The target is a winged helix DNA-binding protein from Candidatus Naiadarchaeales, possibly just one domain of it.

Target sequence: MPAKSEKSELEALFFRDKPARLLVHIKKEHRSYASVLSRQINATYAHTKEILDRMHSLGLVTFSKTGRTKYVTLTPVGKDLAEHFEALIFKRMGSK

Starting minibinder: MSEEEREREAEIRRLRGLIRLYRAFIRFLENMADAVESPEDKEFIERHIRSLKRAIRRLEEQLEEAERQ

In silico complex, binder last:
């Protein structure tokens, strides 16, 4: 079993397809919901929520409520990171 | 213990996690830049690496401020 490191865990979180796609989708939607995001990244609601909670703990997203609805929005740091992912990973892969 | 101490410790953990994430992303991009042949693609990637390094410096300053207590 490989030795666990904090760097390894963060790499696994963000350099797998679904977390990177999640961050980019939140950027594109202005604000979004976990149920919509889970469909967009083809993941379960539970898995999507798990990813969102990690992003929140790192200060990449915030949660807000309007009435009964809970929205996800990017913080300034989250937006900066999403722009890097979009430009470097998804636009290059999509344009080739 | 105190609410302020808990908040400071949470902020320190957040900043350390974020710095590690940015460093991991830079390492990923450095490997990508080594693999591409196009000088234009290398320069494009390098510009993003420089931007991330500037962000890390700002985060490190915030971390130092938080740790000075």
């Amino acid at each position: 079993m490989p030795a666990k490191s904090e760097k390894s865990e963060l790499e696994a979180l963000f350099f797998r397809d679904k977390p990177a796609r999640l961050l980019v989708h939140i950027k594109k939607e202005h604000r979004s919901y976990a149920s919509v995001l889970s469909r967009q990244i083809n993941a379960t609601y539970a898995h999507t929520k798990e990813i969102l909670d990690r992003m929140h703990s790192l200060g990449l997203v915030t949660f807000s409520k309007t009435g009964r609805t809970k929205y996800v929005t990017l913080t300034p740091v989250g937006k900066d990171l999403a722009e890097h992912f979009e430009a470097l990973i998804f636009k290059r892969m999509g344009s080739k | 213990m105190s609410e302020e101490e808990r908040e400071r410790e949470a902020e320190i953990r957040r900043l350390r996690g974020l710095i590690r994430l940015y460093r991991a992303f830079i390492r990923f991009l450095e490997n990508m830049a080594d693999a591409v042949e196009s000088p234009e693609d290398k320069e494009f990637i390098e510009r993003h690496i420089r931007s991330l390094k500037r962000a890390i410096r700002r985060l490190e300053e915030q971390l130092e401020e938080a740790e000075r207590q």

Every structure and every verdict on binding here is a computed prediction, not a measurement.

The first step makes R27P and I45E in the starting design, the initial baseline. The binder's Arg27, in helix 1, forms a salt bridge with target Glu11, and Ile45, in helix 2, grazes target Leu88. The variant underperforms in silico, and no reliable pose emerges. Proline gives up the salt bridge and tends to break helices, while glutamate brings charge near a hydrophobic side chain, so either could be responsible.

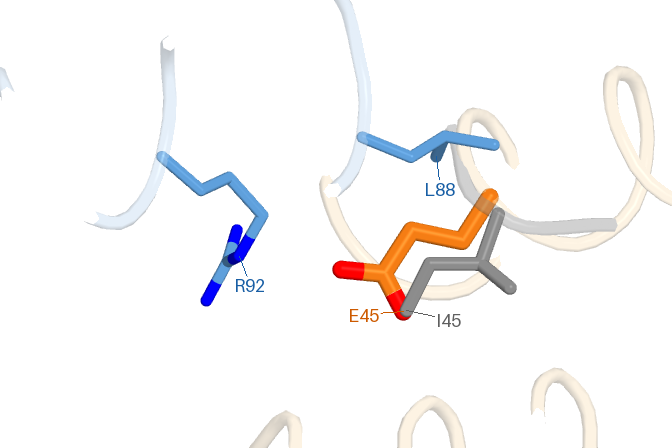
I45E near target Leu88 and Arg92, overlaid on the earlier pose, with the old side chain gray, the new one orange and target residues blue. These views use one predicted model apiece and draw its polar contacts as dashes; the text goes by what most predictions agree on, which may be fewer bonds.

Next come L21I and R27T. The binder's Leu21 packs against target Phe14 and Leu81, and Arg27 pairs with Glu11. This design scores below the baseline and cannot be placed with confidence. Threonine cannot replace the salt bridge, and both new residues are beta-branched, which may suit helix 1 less well.

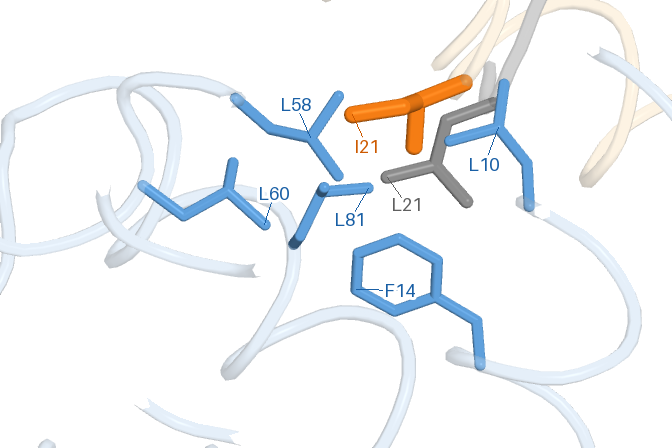
L21I among target Leu10, Phe14, Leu58, Leu60 and Leu81.

D41G and L52M alter helix 2, where Asp41 forms a salt bridge with target Arg92 and Leu52 rests on target His84. The predicted result is level with the baseline, which stays. Gly41 makes no lasting contact, Met52 keeps the packing on His84, and the binder's Leu18 picks up target Leu58 and Leu60. The Arg92 bridge seems dispensable, unless the added packing masks its loss.

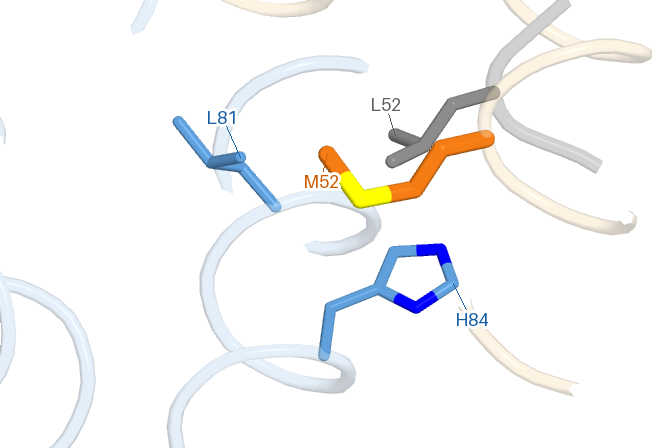
L52M beside target Leu81 and His84.

The fourth step combines F25M, R27Y and S51L. On the binder, Phe25 lies against target Phe15, Leu81, His84 and Phe85, Arg27 pairs with Glu11, and Ser51 brushes His84. Together the mutations underperform in silico, leaving the binding mode uncertain. Losing a well-packed ring could matter, but so could losing Arg27, whose removal is common to all three setbacks so far.

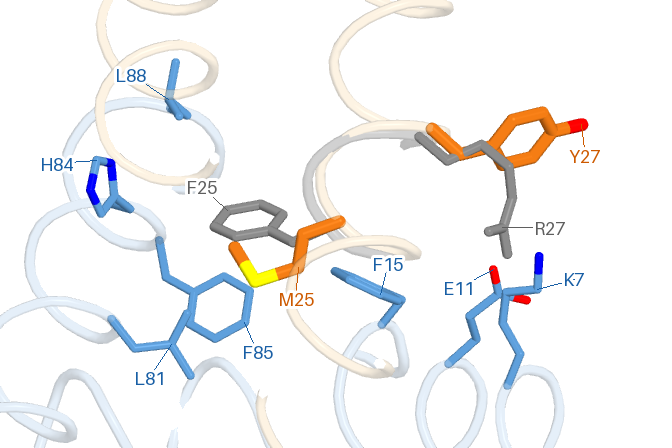
F25M and R27Y overlaid on the earlier pose, near target residues including Glu11, Phe15, Leu81 and Phe85.

E40M and A55M replace two helix 2 residues that have no steady contact with the target. The pair scores far above the baseline and takes its place. Met55 now packs against target Asp80, while Met40 stays out of the interface. The longer side chain at 55 plausibly extends the contact surface, though one added contact hardly explains so large a gain, and neither mutation is tried alone.

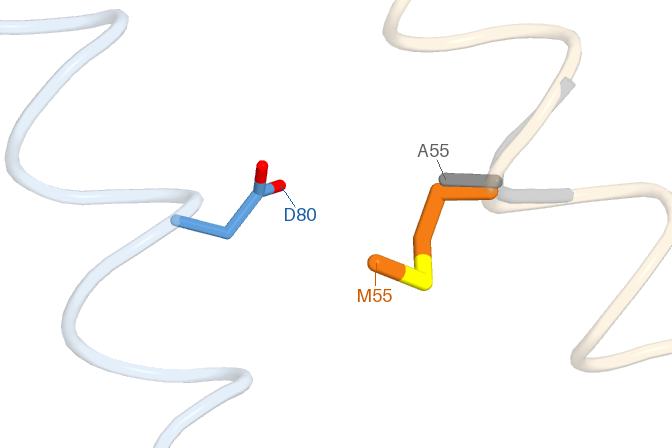
A55M beside target Asp80, with the old binder overlaid on the new pose.

On this new baseline, F25L and I45V shrink two binder side chains. Phe25 here contacts target Leu81, His84, Phe85 and Leu88, while Ile45 has no regular partner. In silico, the variant underperforms. Leu25 packs on Phe15 and Phe85, and Val45 only skims Leu88. Leucine may fill this arrangement of the site less well, or valine may weaken helix 2.

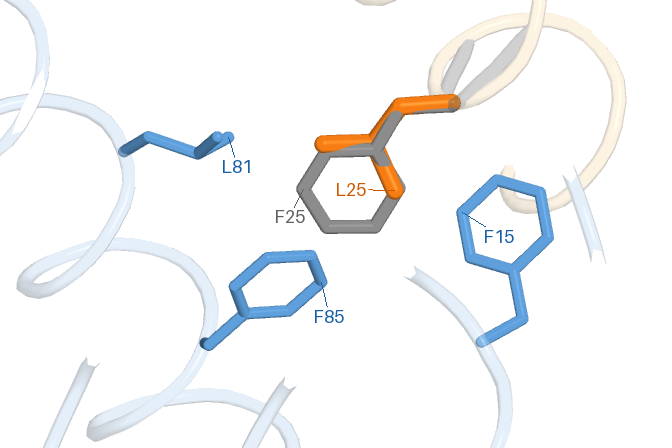
F25L with target Phe15, Leu81 and Phe85, the old binder overlaid on the new pose.

Step seven brings R14Q, L21F and S51T. In the baseline, the binder's Arg14 lies on target Leu58, Leu21 lightly touches Leu60 and Leu81, and Ser51 hydrogen bonds to His84. The design scores far below the baseline, with no dependable model of the complex. A phenyl ring at 21 may crowd the target's leucines, although the other two mutations could contribute.

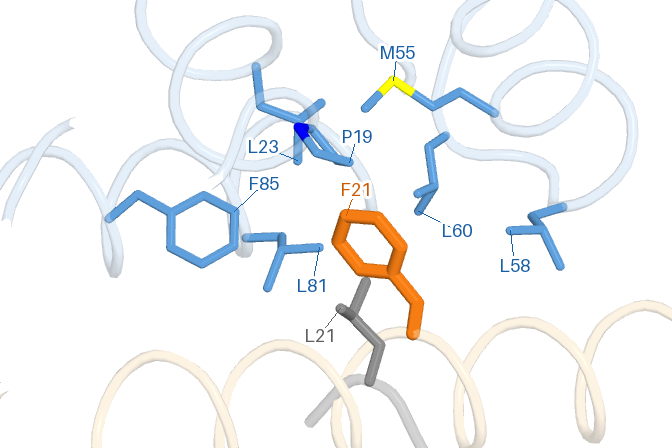
L21F among target residues including Leu58, Leu60, Leu81 and Phe85.

F28G and L52F follow. The binder's Phe28, which began against target Phe15, no longer holds a steady contact, and Leu52 packs on His84. This variant outperforms the baseline in silico and is carried forward. Phe52 reaches both Leu81 and His84 of the target, while Gly28 touches nothing. Elsewhere, binder Leu18 loses Val77, Tyr22 loses its hydrogen bond to Asp80, and Phe25 leaves His84. The broad ring at 52 probably covers this patch better, but removing the bulk at 28 may also help the binder settle.

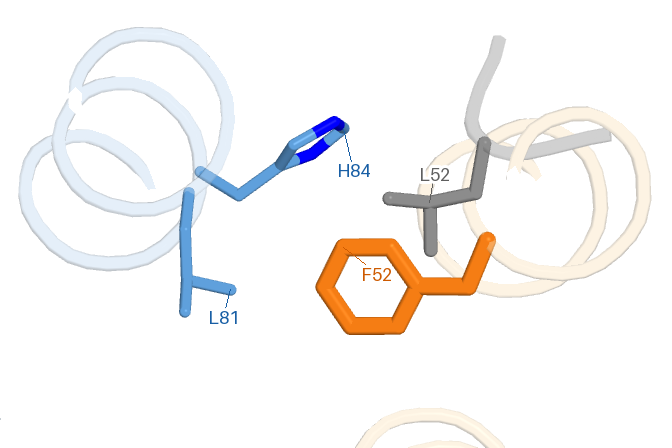
L52F against target Leu81 and His84.

The ninth step pairs R14Q with S51A, changing the binder residues that pack on target Leu58 and hydrogen bond to His84, respectively. The variant scores about the same as the baseline and is not kept. Gln14 packs on Leu58 and Gly59, Ala51 just reaches His84, and binder Leu18 regains Val77. Neither the charge at 14 nor the hydroxyl at 51 appears essential, which shifts suspicion for step seven toward L21F.

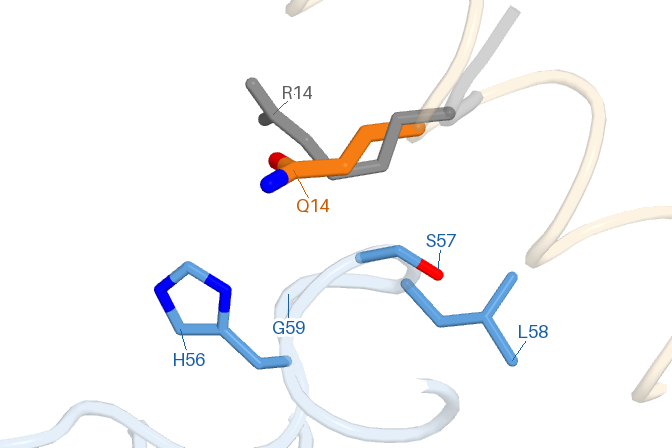
R14Q beside target His56, Ser57, Leu58 and Gly59.

L18M and F52H change one residue in each binder helix: Leu18 sits on target Leu60, and Phe52 on Leu81 and His84. The combination underperforms by a wide margin in silico, and its pose is unresolved. Histidine keeps a ring at 52, but a smaller, more polar one that likely suits Leu81 poorly. The more flexible methionine at 18 may add to the cost.

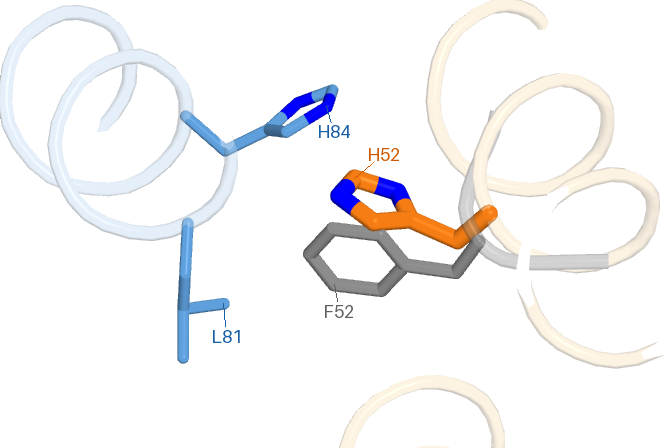
F52H overlaid on the earlier pose, beside target Leu81 and His84.

G17W and F44W introduce two tryptophans. The binder's Gly17 makes glancing contact with target Leu58, and Phe44 packs on Ala87, Leu88 and Lys91. The result falls far below the baseline in silico, without a trustworthy pose. Glycine may let helix 1 approach the target closely, leaving no room for an indole, though crowding at 44 is also possible.

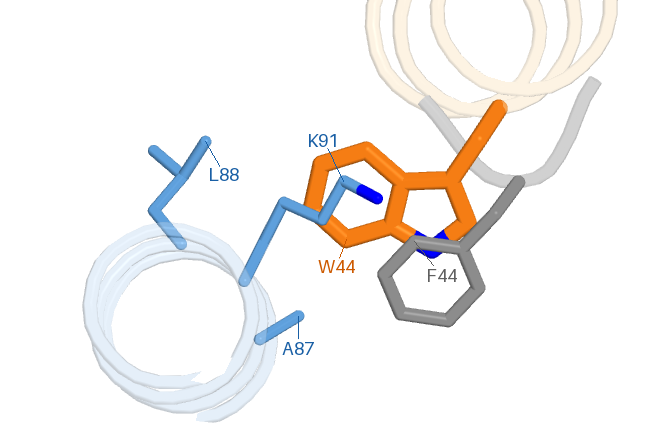
F44W near target Ala87, Leu88 and Lys91.

In step twelve, R14Q is joined by L29H. The binder's Arg14 rests on target Leu58, and Leu29 on Phe14 and Leu88. These mutations score far below the baseline, and the prediction settles on no clear complex. Since Gln14 is tolerated in step nine, His29 is the likelier cause, placing a polar ring against a hydrophobic surface.

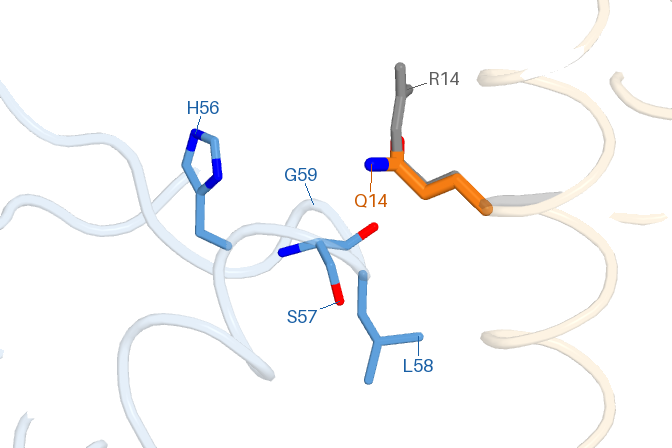
R14Q overlaid on the earlier pose, near target His56, Ser57, Leu58 and Gly59.

The next mutations are F25L, S51A and E61R. The binder's Phe25 now packs on target Phe14, Leu81 and Phe85, Ser51 hydrogen bonds to His84, and Glu61 is outside the interface. The trio outperforms the baseline in silico and replaces it. Leu25 keeps the ring's partners and adds Phe15, Ala51 grazes His84, and Arg61 makes no steady contact. Binder Arg14 also gains Gly59, and Leu29 gains Phe15. F25L is part of a losing pair in step six, so leucine may fit only once Gly28 and Phe52 are present. Alternatively, the accompanying mutations may account for the difference.

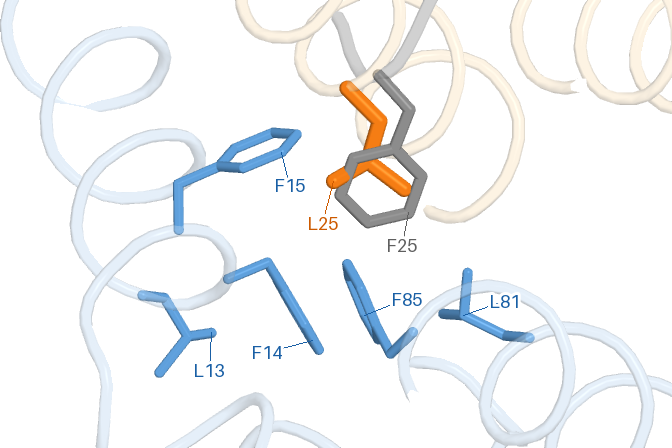
F25L among target Leu13, Phe14, Phe15, Leu81 and Phe85.

G17I and F52I revisit the binder's Gly17, just touching target Leu58, and Phe52, lying across Leu81 and His84. The variant scores far below the baseline and yields no convincing pose. As with tryptophan, bulk at 17 may hold helix 1 away from the target. Isoleucine at 52 is hydrophobic but lacks the ring's reach, so both mutations are suspect.

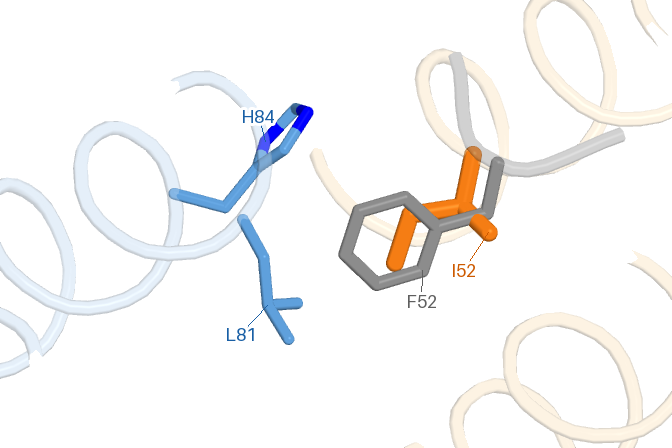
F52I beside target Leu81 and His84.

Step fifteen makes M32E, F44H and E64A. The binder's Met32 packs on target Phe15, Phe44 packs on Ala87, Leu88 and Met93, and Glu64 has no target partner. In silico the design roughly ties the baseline, which is retained. Glu32 loses steady contact, Ala64 makes none, and His44 hydrogen bonds to the backbone of Ala87. Binder Tyr22 also slips off Val77. This end of the interface seems to accept polar residues, perhaps because it is partly exposed to solvent.

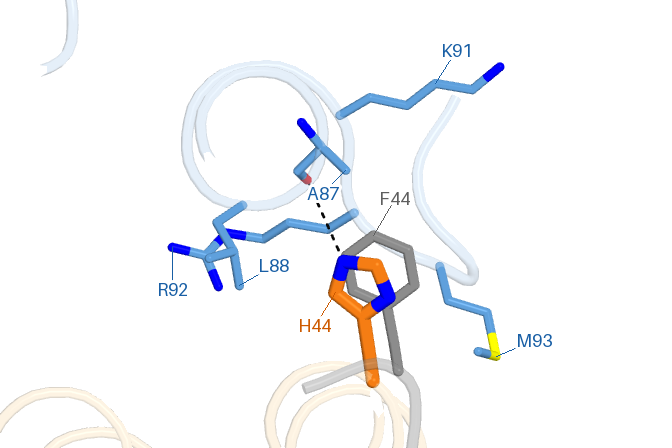
F44H with target Ala87, Leu88, Lys91, Arg92 and Met93.

M32E and F44H are then tried with D34A. Again the binder's Met32 starts on target Phe15 and Phe44 on Ala87, Leu88 and Met93, while Asp34 lies clear of the target. The design scores neither clearly above nor below the baseline and is set aside. This time Glu32 forms a salt bridge with target Arg92, His44 packs on Lys91, and Ala34 stays out of contact. Different contacts with a similar outcome suggest that none of these new interactions is decisive.

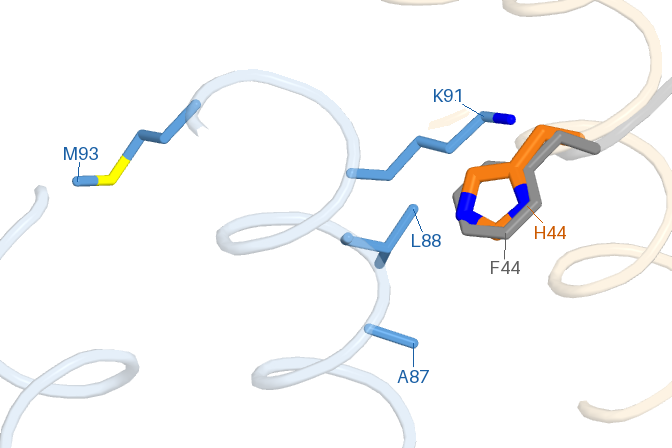
F44H near target Ala87, Leu88, Lys91 and Met93.

The best design is the one from step thirteen, carrying F25L, F28G, E40M, S51A, L52F, A55M and E61R. It scores far above the starting design, and its interface is predicted with confidence.

Final sequence: MSEEEREREAEIRRLRGLIRLYRALIRGLENMADAVESPMDKEFIERHIRAFKRMIRRLERQLEEAERQ

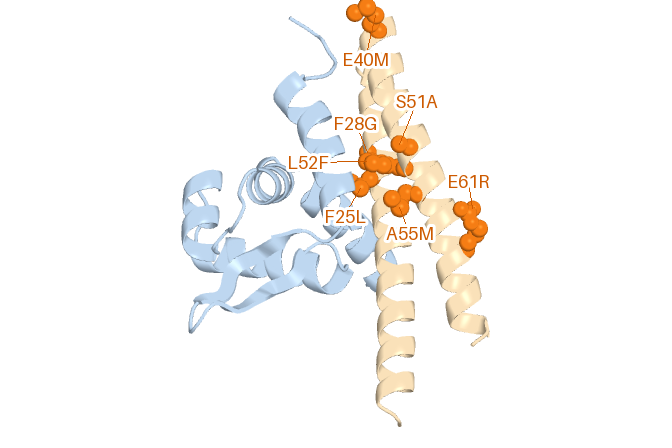
The final complex, with the target pale blue, the binder pale orange and the side chains that differ from the start as orange spheres.

The predictions favor a binder that covers the target's hydrophobic surface with closely fitted side chains. In helix 1, Leu21 meets target Phe14, Leu25 fits among Phe14, Phe15, Leu81 and Phe85, and Leu29 covers Phe15 and Leu88. Binder Leu18 and Tyr22 extend this packing over target Leu58, Leu60, Val77 and Leu81. In helix 2, the favored residue at 52 is phenylalanine, spanning target Leu81 and His84, while the untested His48 hydrogen bonds to His84 and packs on Leu88. The Met40 and Met55 pair is worth keeping because it brings the largest predicted gain, although neither is among the final design's main contacts.

At the edges, the predictions favor keeping binder Arg27 opposite target Glu11, since every variant without it underperforms. There is more latitude at binder positions 14, 32, 41, 44 and 51: glutamine, glutamate, glycine, histidine and alanine, respectively, each appear in a design that holds level. The mutations to avoid, on this evidence, are bulk at 17, isoleucine or phenylalanine at 21, histidine at 29, tryptophan at 44, and histidine or isoleucine at 52. Each is tested only alongside other mutations, so these cautions remain inferences.